Editing a minibinder against RecX

The target is the regulatory protein RecX from a Flammeovirgaceae bacterium: MKSESSDQVNKAKIKAARYCAGAERSPHQVLEKLLKYGLSEDEAQQTLGQLQTENFTNEHRFAKAFIHDKFLFNKWGKLRISIELRKHNISLSVIEKGLNTLDNNEYRLMIDELLSKKWDQLTLTEHFLIKKRKTCQFVISKGFEGDLVINQFHKNYPSKR

The starting binder has 68 residues: DEEEEEERRALARPLAEPLATRLAEMGFSAKFIGEVSAMFDFLLDDDDPDDDDNDDFLETLEDIVESR

The two are predicted to dock like this:
Amino acid sequence: MKSESSDQVNKAKIKAARYCAGAERSPHQVLEKLLKYGLSEDEAQQTLGQLQTENFTNEHRFAKAFIHDKFLFNKWGKLRISIELRKHNISLSVIEKGLNTLDNNEYRLMIDELLSKKWDQLTLTEHFLIKKRKTCQFVISKGFEGDLVINQFHKNYPSKR
Amino acid sequence: DEEEEEERRALARPLAEPLATRLAEMGFSAKFIGEVSAMFDFLLDDDDPDDDDNDDFLETLEDIVESR
């Protein structure tokens, strides 16, 4: 009996290791794959523990990769990234540590880029305060912190009065 | 129409309340929740209807409200 169950577990472990080789995978994603491969809850948890010990999956590595990928290529702010990572069952402490790896200057420059994109789309005849509101709302809707967006707006578009 | 936009915002508030509750259950701080609630209102008021990325985010937030 043990040889058949042990063979199934070993096969599932190899499949999960291959899954991790393709991209950074969260421990939760690996656990779901192990269950899909036919392991019991106890077998899947034990196998996940082995894969974690062998560094195939790591919650901190996954979070850091996710944060940098979504910030750089999707231009998401920290609020959105945090929410999406919680959907991946990443702990709040791990999310905080990962977010602290983002460079503050690059973060502000991304805000400036998005502000410029929206500002340039709006008509020249709109009242300044309406244009400001629409520009800031656009950037905030991407998950960037409101106070930081408004501060960057004022630096980029000072009132001419 | 300014009255239509104000009515749309009023209807969006019930969605923000369930979202705040779910985010608190997920462990987020009151400060974070306040920032997200304000962001959600802006997300609904965005006049760029072709932004698929915003639609994906709204779907994510809706899923959070509906999940246990």

All structures and effects on binding here are computed predictions, not measurements.

How does A38L, in the binder's second helix, alter the interaction with the target? The predicted interaction is enhanced. Alanine makes no lasting contact, whereas leucine reaches target I140, plausibly burying more nonpolar surface. Binder E35 also gains contact with target E145 and a hydrogen bond to the G146 backbone. This variant becomes the parent sequence, the basis for further edits.

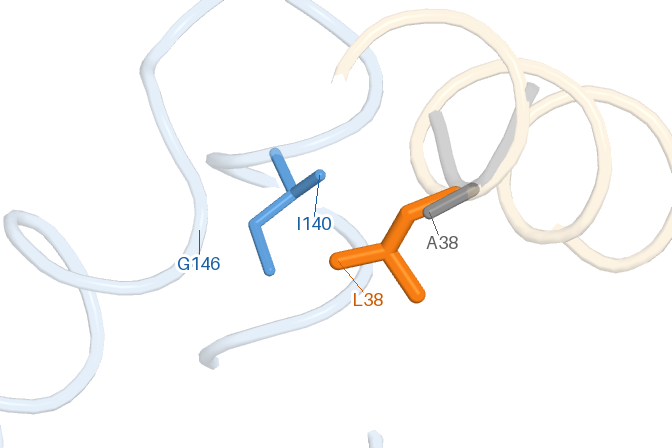
A38L is shown near target I140 and G146, with the old side chain gray, the new one orange and target residues blue. These views use one predicted model apiece and draw its polar contacts as dashes; only those that persist from model to model count as bonds in the text.

If the parent sequence acquires F42A, in the same helix, which way does binding move? Upward, the prediction says. Alanine keeps the ring's contacts with target Q137 and I140 and adds S141, to which binder N54 now hydrogen-bonds, although binder T60 loses target E84. The smaller side chain may let the helix sit closer. F42A is carried forward.

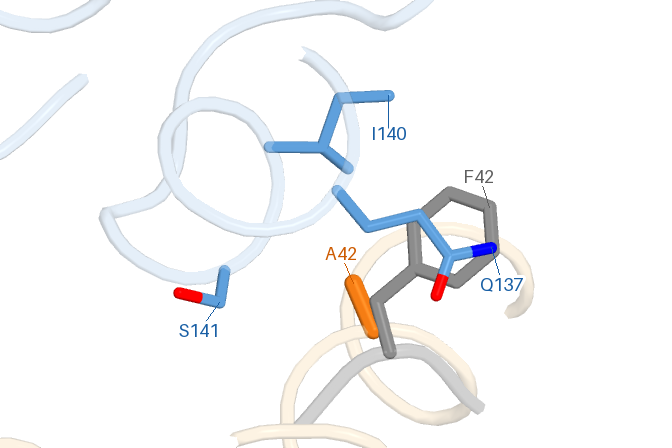
F42A is shown with target Q137, I140 and S141.

How does L43A, one position along, fare against the parent sequence? It is predicted to fare far worse and is dropped. Leucine rests against target S141, which alanine only grazes. Binder N54 also loses its hydrogen bond to target K142, and binder L61 leaves target I83. Leucine may therefore brace the surrounding interface.

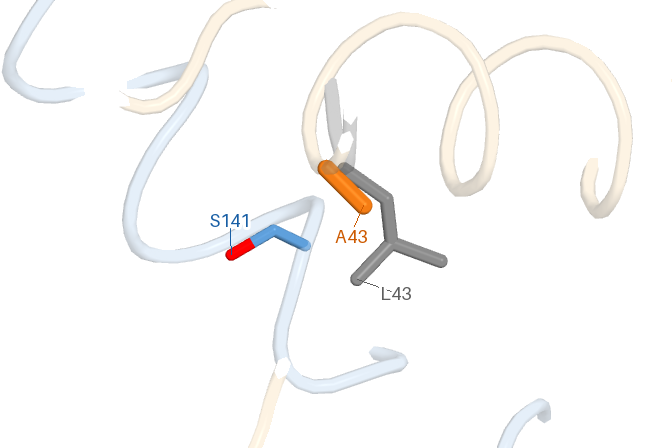
L43A is shown with target S141.

Would E5S+L23M+L43I+D53P bind better or worse than the parent sequence? Worse, as modelled, so none of these edits is kept. Position 5 stays clear of the target, M23 gains contact with target I83, and I43 still meets target S141. In the third helix, P53 forfeits aspartate's hydrogen bonds to target W76 and R80 and its salt bridge with R80. That is a plausible cause, but this round cannot separate the edits.

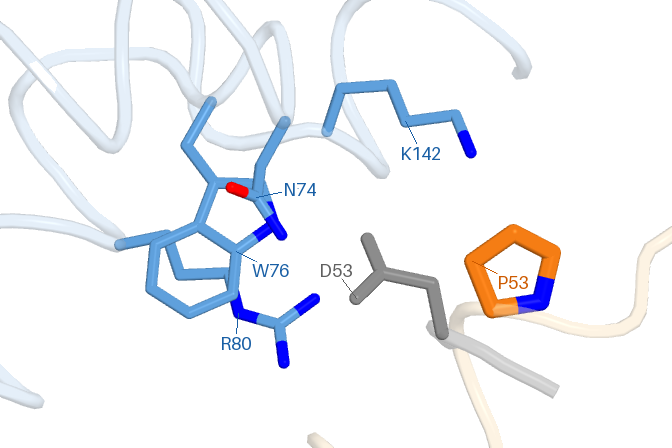
D53P is shown with target N74, W76, R80 and K142.

Does F28W, in the loop after the first helix, improve binding? No, predicted binding is about the same. Tryptophan retains the contacts with target S82, R86 and L92 and extends to I95, while binder M26 and N54 each lose a hydrogen bond. Either aromatic ring seems to suit this patch. The parent sequence stands.

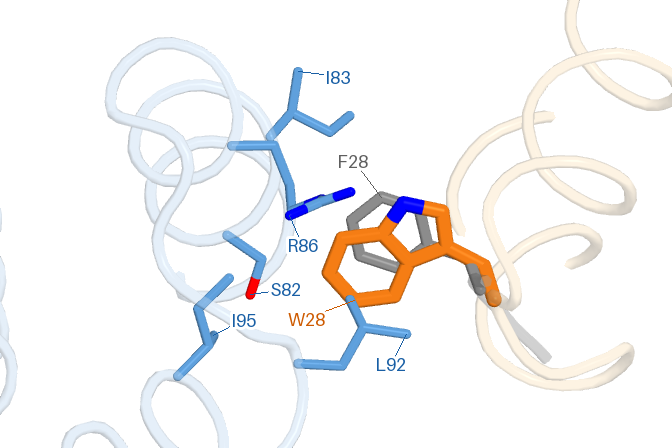
F28W is shown with target S82, I83, R86, L92 and I95.

Does F57W, in the third helix, leave binding intact? Yes, it is predicted to be essentially untouched. Tryptophan covers target R80 and I83 as phenylalanine does, adding E84 and a hydrogen bond to the S141 backbone. Binder D53 loses its hydrogen bonds to target W76 and R80, perhaps cancelling the gain. The edit is not retained.

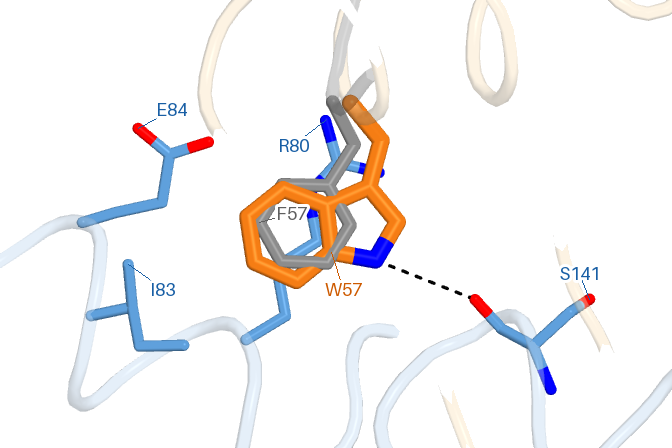
F57W is shown with target R80, I83, E84 and S141.

What does R9Y, in the first helix, do to the interaction? It leaves the computed interaction about where it was. Neither side chain holds a contact with the target, so exchanging a charge for a ring probably matters little here. R9 stays.

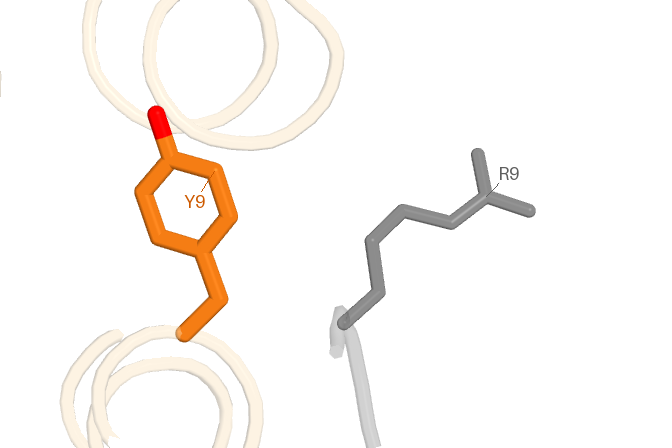
R9Y is shown with the old binder laid onto the new pose and no target residue close enough to draw.

Suppose the second helix takes on E35N: where does binding go? Probably nowhere, as the prediction stays flat. Asparagine still touches target L79 and E145. It loses the hydrogen bond to the target's G146 backbone but removes a negative charge near target D147, and these effects may offset each other. The parent sequence keeps E35.

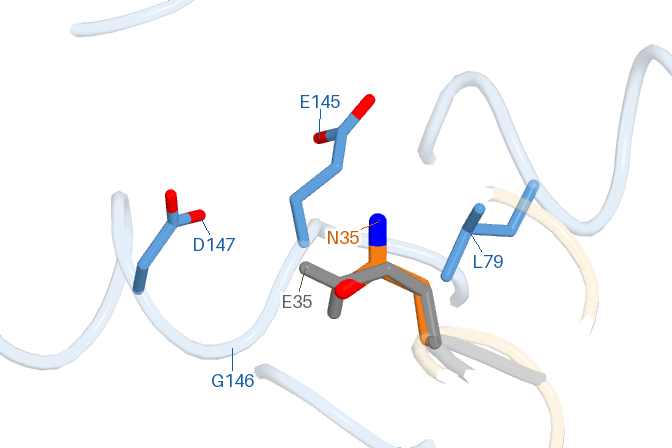
E35N is shown with target L79, E145, G146 and D147.

How does F57E compare with the parent sequence? It fares far worse in the prediction and is discarded. Glutamate holds neither of the ring's contacts with target R80 and I83, and the binder shifts, breaking its D51 salt bridge to target K142 and its D53 hydrogen bond to target W76. Since tryptophan is tolerated, this site appears to need a broad, largely nonpolar side chain, even beside a positive arginine.

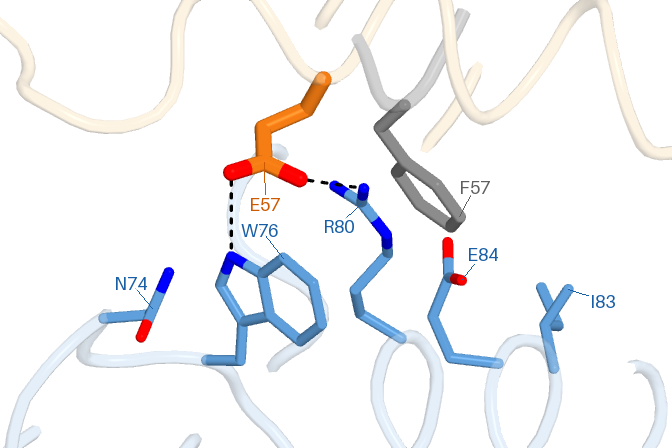
F57E is shown with target N74, W76, R80, I83 and E84.

Is F28W+E35D+M39A+V65A a better or worse binder than the parent sequence? It is predicted to be better. W28 again reaches target I95, and the shorter D35 keeps target L79 and E145 without the G146 hydrogen bond. A39 gives up most of methionine's contact with target L79, I140, S141 and G143, while position 65 has no steady partner. Binder K31 gains a salt bridge with target D147, and binder V36 meets target L79. Smaller residues may let the second helix settle differently, but no single edit can be credited, and F28W alone was neutral. All four enter the parent sequence.

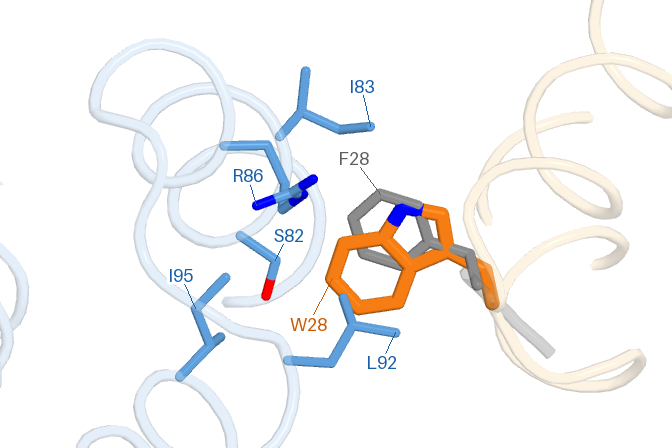
F28W is shown with target S82, I83, R86, L92 and I95.

Does G27E+D35E+L43M+D53N represent an improvement? No, it is a large predicted regression and is set aside. The binder has no reliable placement, so new contacts cannot be read. The edits put a charge in the loop near target L92, restore E35, replace the leucine against target S141 and remove the charge that pairs with target R80. Their separate effects are unknown.

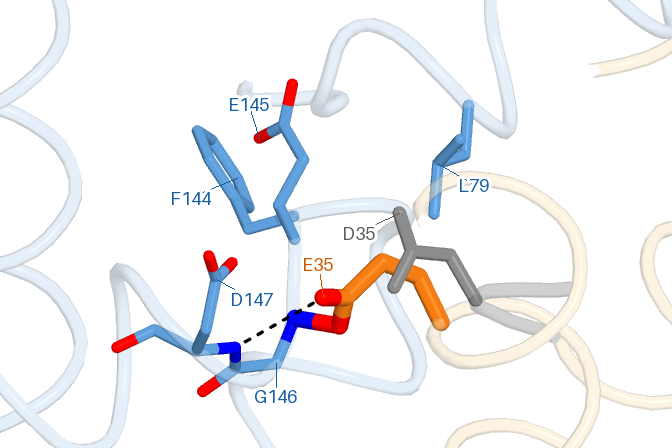
D35E is shown with target L79, F144, E145, G146 and D147.

Does binding survive I64S, near the end of the third helix, unharmed? No, modelled binding is impaired. Isoleucine lies against target I83, while the small, polar serine makes no stable contact. Losing that hydrophobic pairing is the likely cost, and I64 stays.

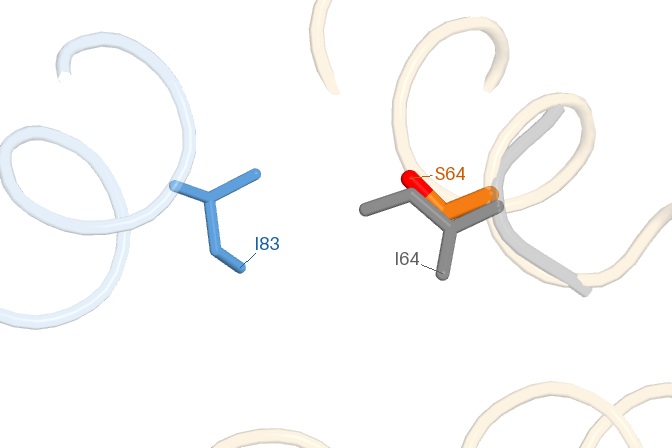
I64S is shown with target I83.

How does M26R+L38A+D55A+F57W change the interaction? It is predicted to leave it roughly unaltered. R26 loses methionine's contact with target R86, position 38 only brushes target I140 before and after, and position 55 has no steady partner. W57 gains target I83 and hydrogen-bonds to the target's S141 backbone. Leucine 38 may matter less in this background, or gains may mask losses. The parent sequence is unchanged.

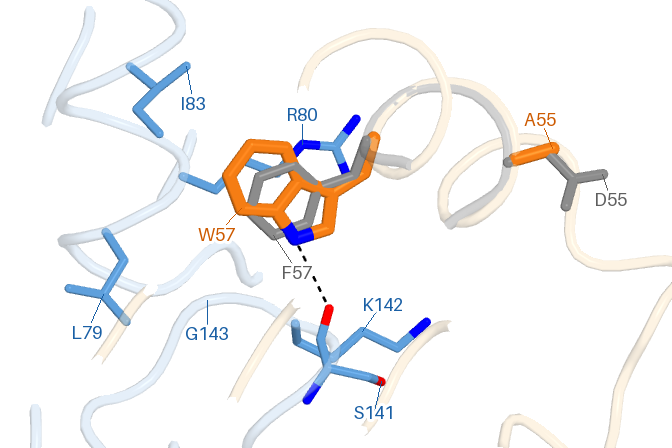
F57W and D55A are shown with target L79, R80, I83, S141, K142 and G143.

With D50E in the loop before the third helix, which direction would binding take? Most likely neither, since the prediction is level. Both residues are acidic and neither engages the target, so the extra length has little to act on. D50 remains.

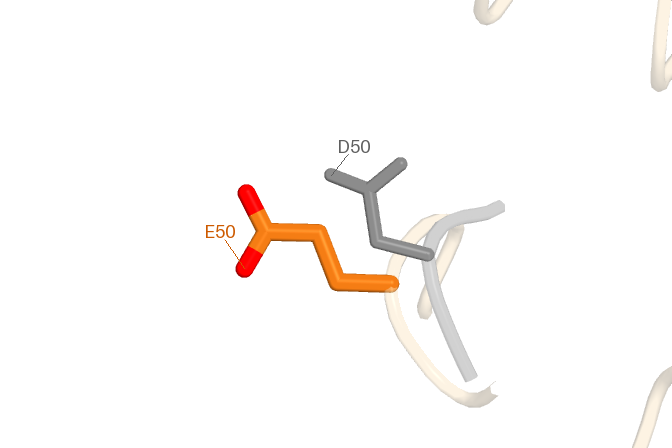
D50E is shown with no target residue close enough to draw.

How does A39L fare beside the parent sequence? About equally, by prediction. Leucine recovers the contacts methionine had with target L79, I140, S141 and G143, but binder V36 leaves target L79 and binder N54 loses some contact with target K142. Filling this space seems to trade one set of contacts for another, and the edit is not adopted.

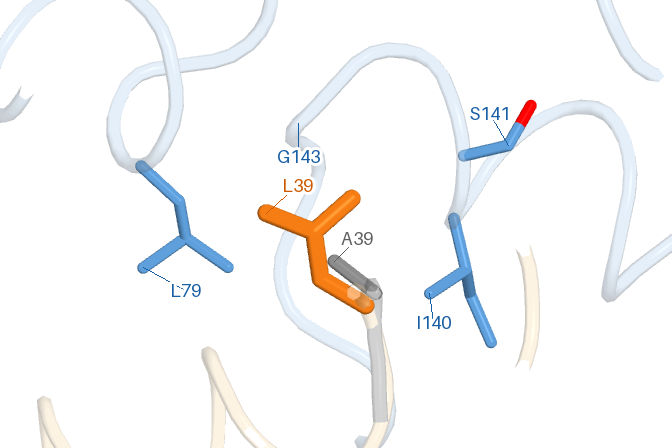
A39L is shown with target L79, I140, S141 and G143.

Would L43R bind better or worse than the parent sequence? Far worse, according to the prediction, so L43 stays. Arginine still lies against target S141, and the contacts do not explain the drop. Together with L43A, the result suggests a need for both bulk and nonpolar character, and a positive charge may sit poorly near target K142.

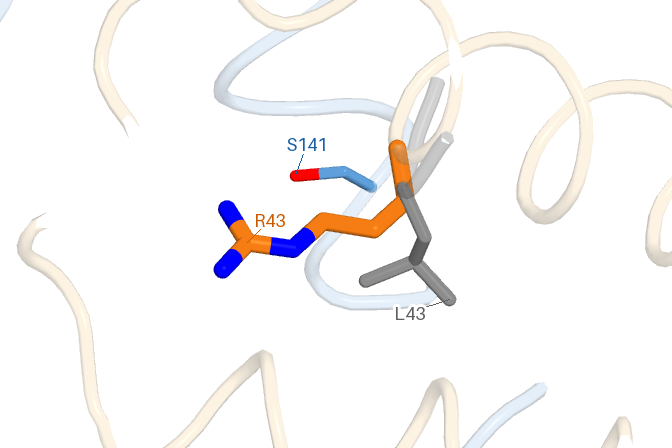
L43R is shown with target S141.

The best design comes from round 10 and carries F28W+E35D+A38L+M39A+F42A+V65A. It is predicted to bind far better than the start, with a confidently modelled interface: DEEEEEERRALARPLAEPLATRLAEMGWSAKFIGDVSLAFDALLDDDDPDDDDNDDFLETLEDIAESR

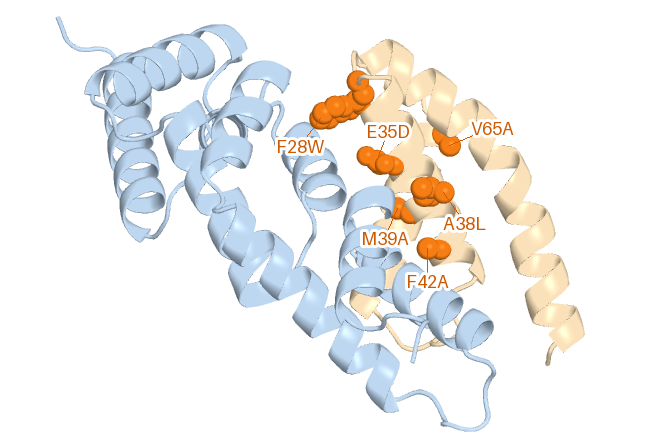
The final complex is shown with the target pale blue, the binder pale orange and side chains that differ from the start as orange spheres.

Against RecX, the predictions favor leucine at binder position 43 beside target S141, an aromatic ring at 57 against target R80, and a hydrophobic residue at 64 on target I83. Binder F32 and L61 also cover target I83, though neither was varied. Either phenylalanine or tryptophan serves at 28, by target R86 and L92. Along target I140, alanine is preferred to phenylalanine at 42, leucine helped at 38 in the starting background, and 39 accepts alanine or leucine.

Around this core, the favored design pairs binder K31, D51 and D53 with target D147, K142 and R80, respectively. Aspartate 53 looks worth keeping, although it was only replaced alongside other edits. The predictions argue against alanine or arginine at 43, glutamate at 57 and serine at 64, and they show no gain from the edits at 9 and 50, away from the target.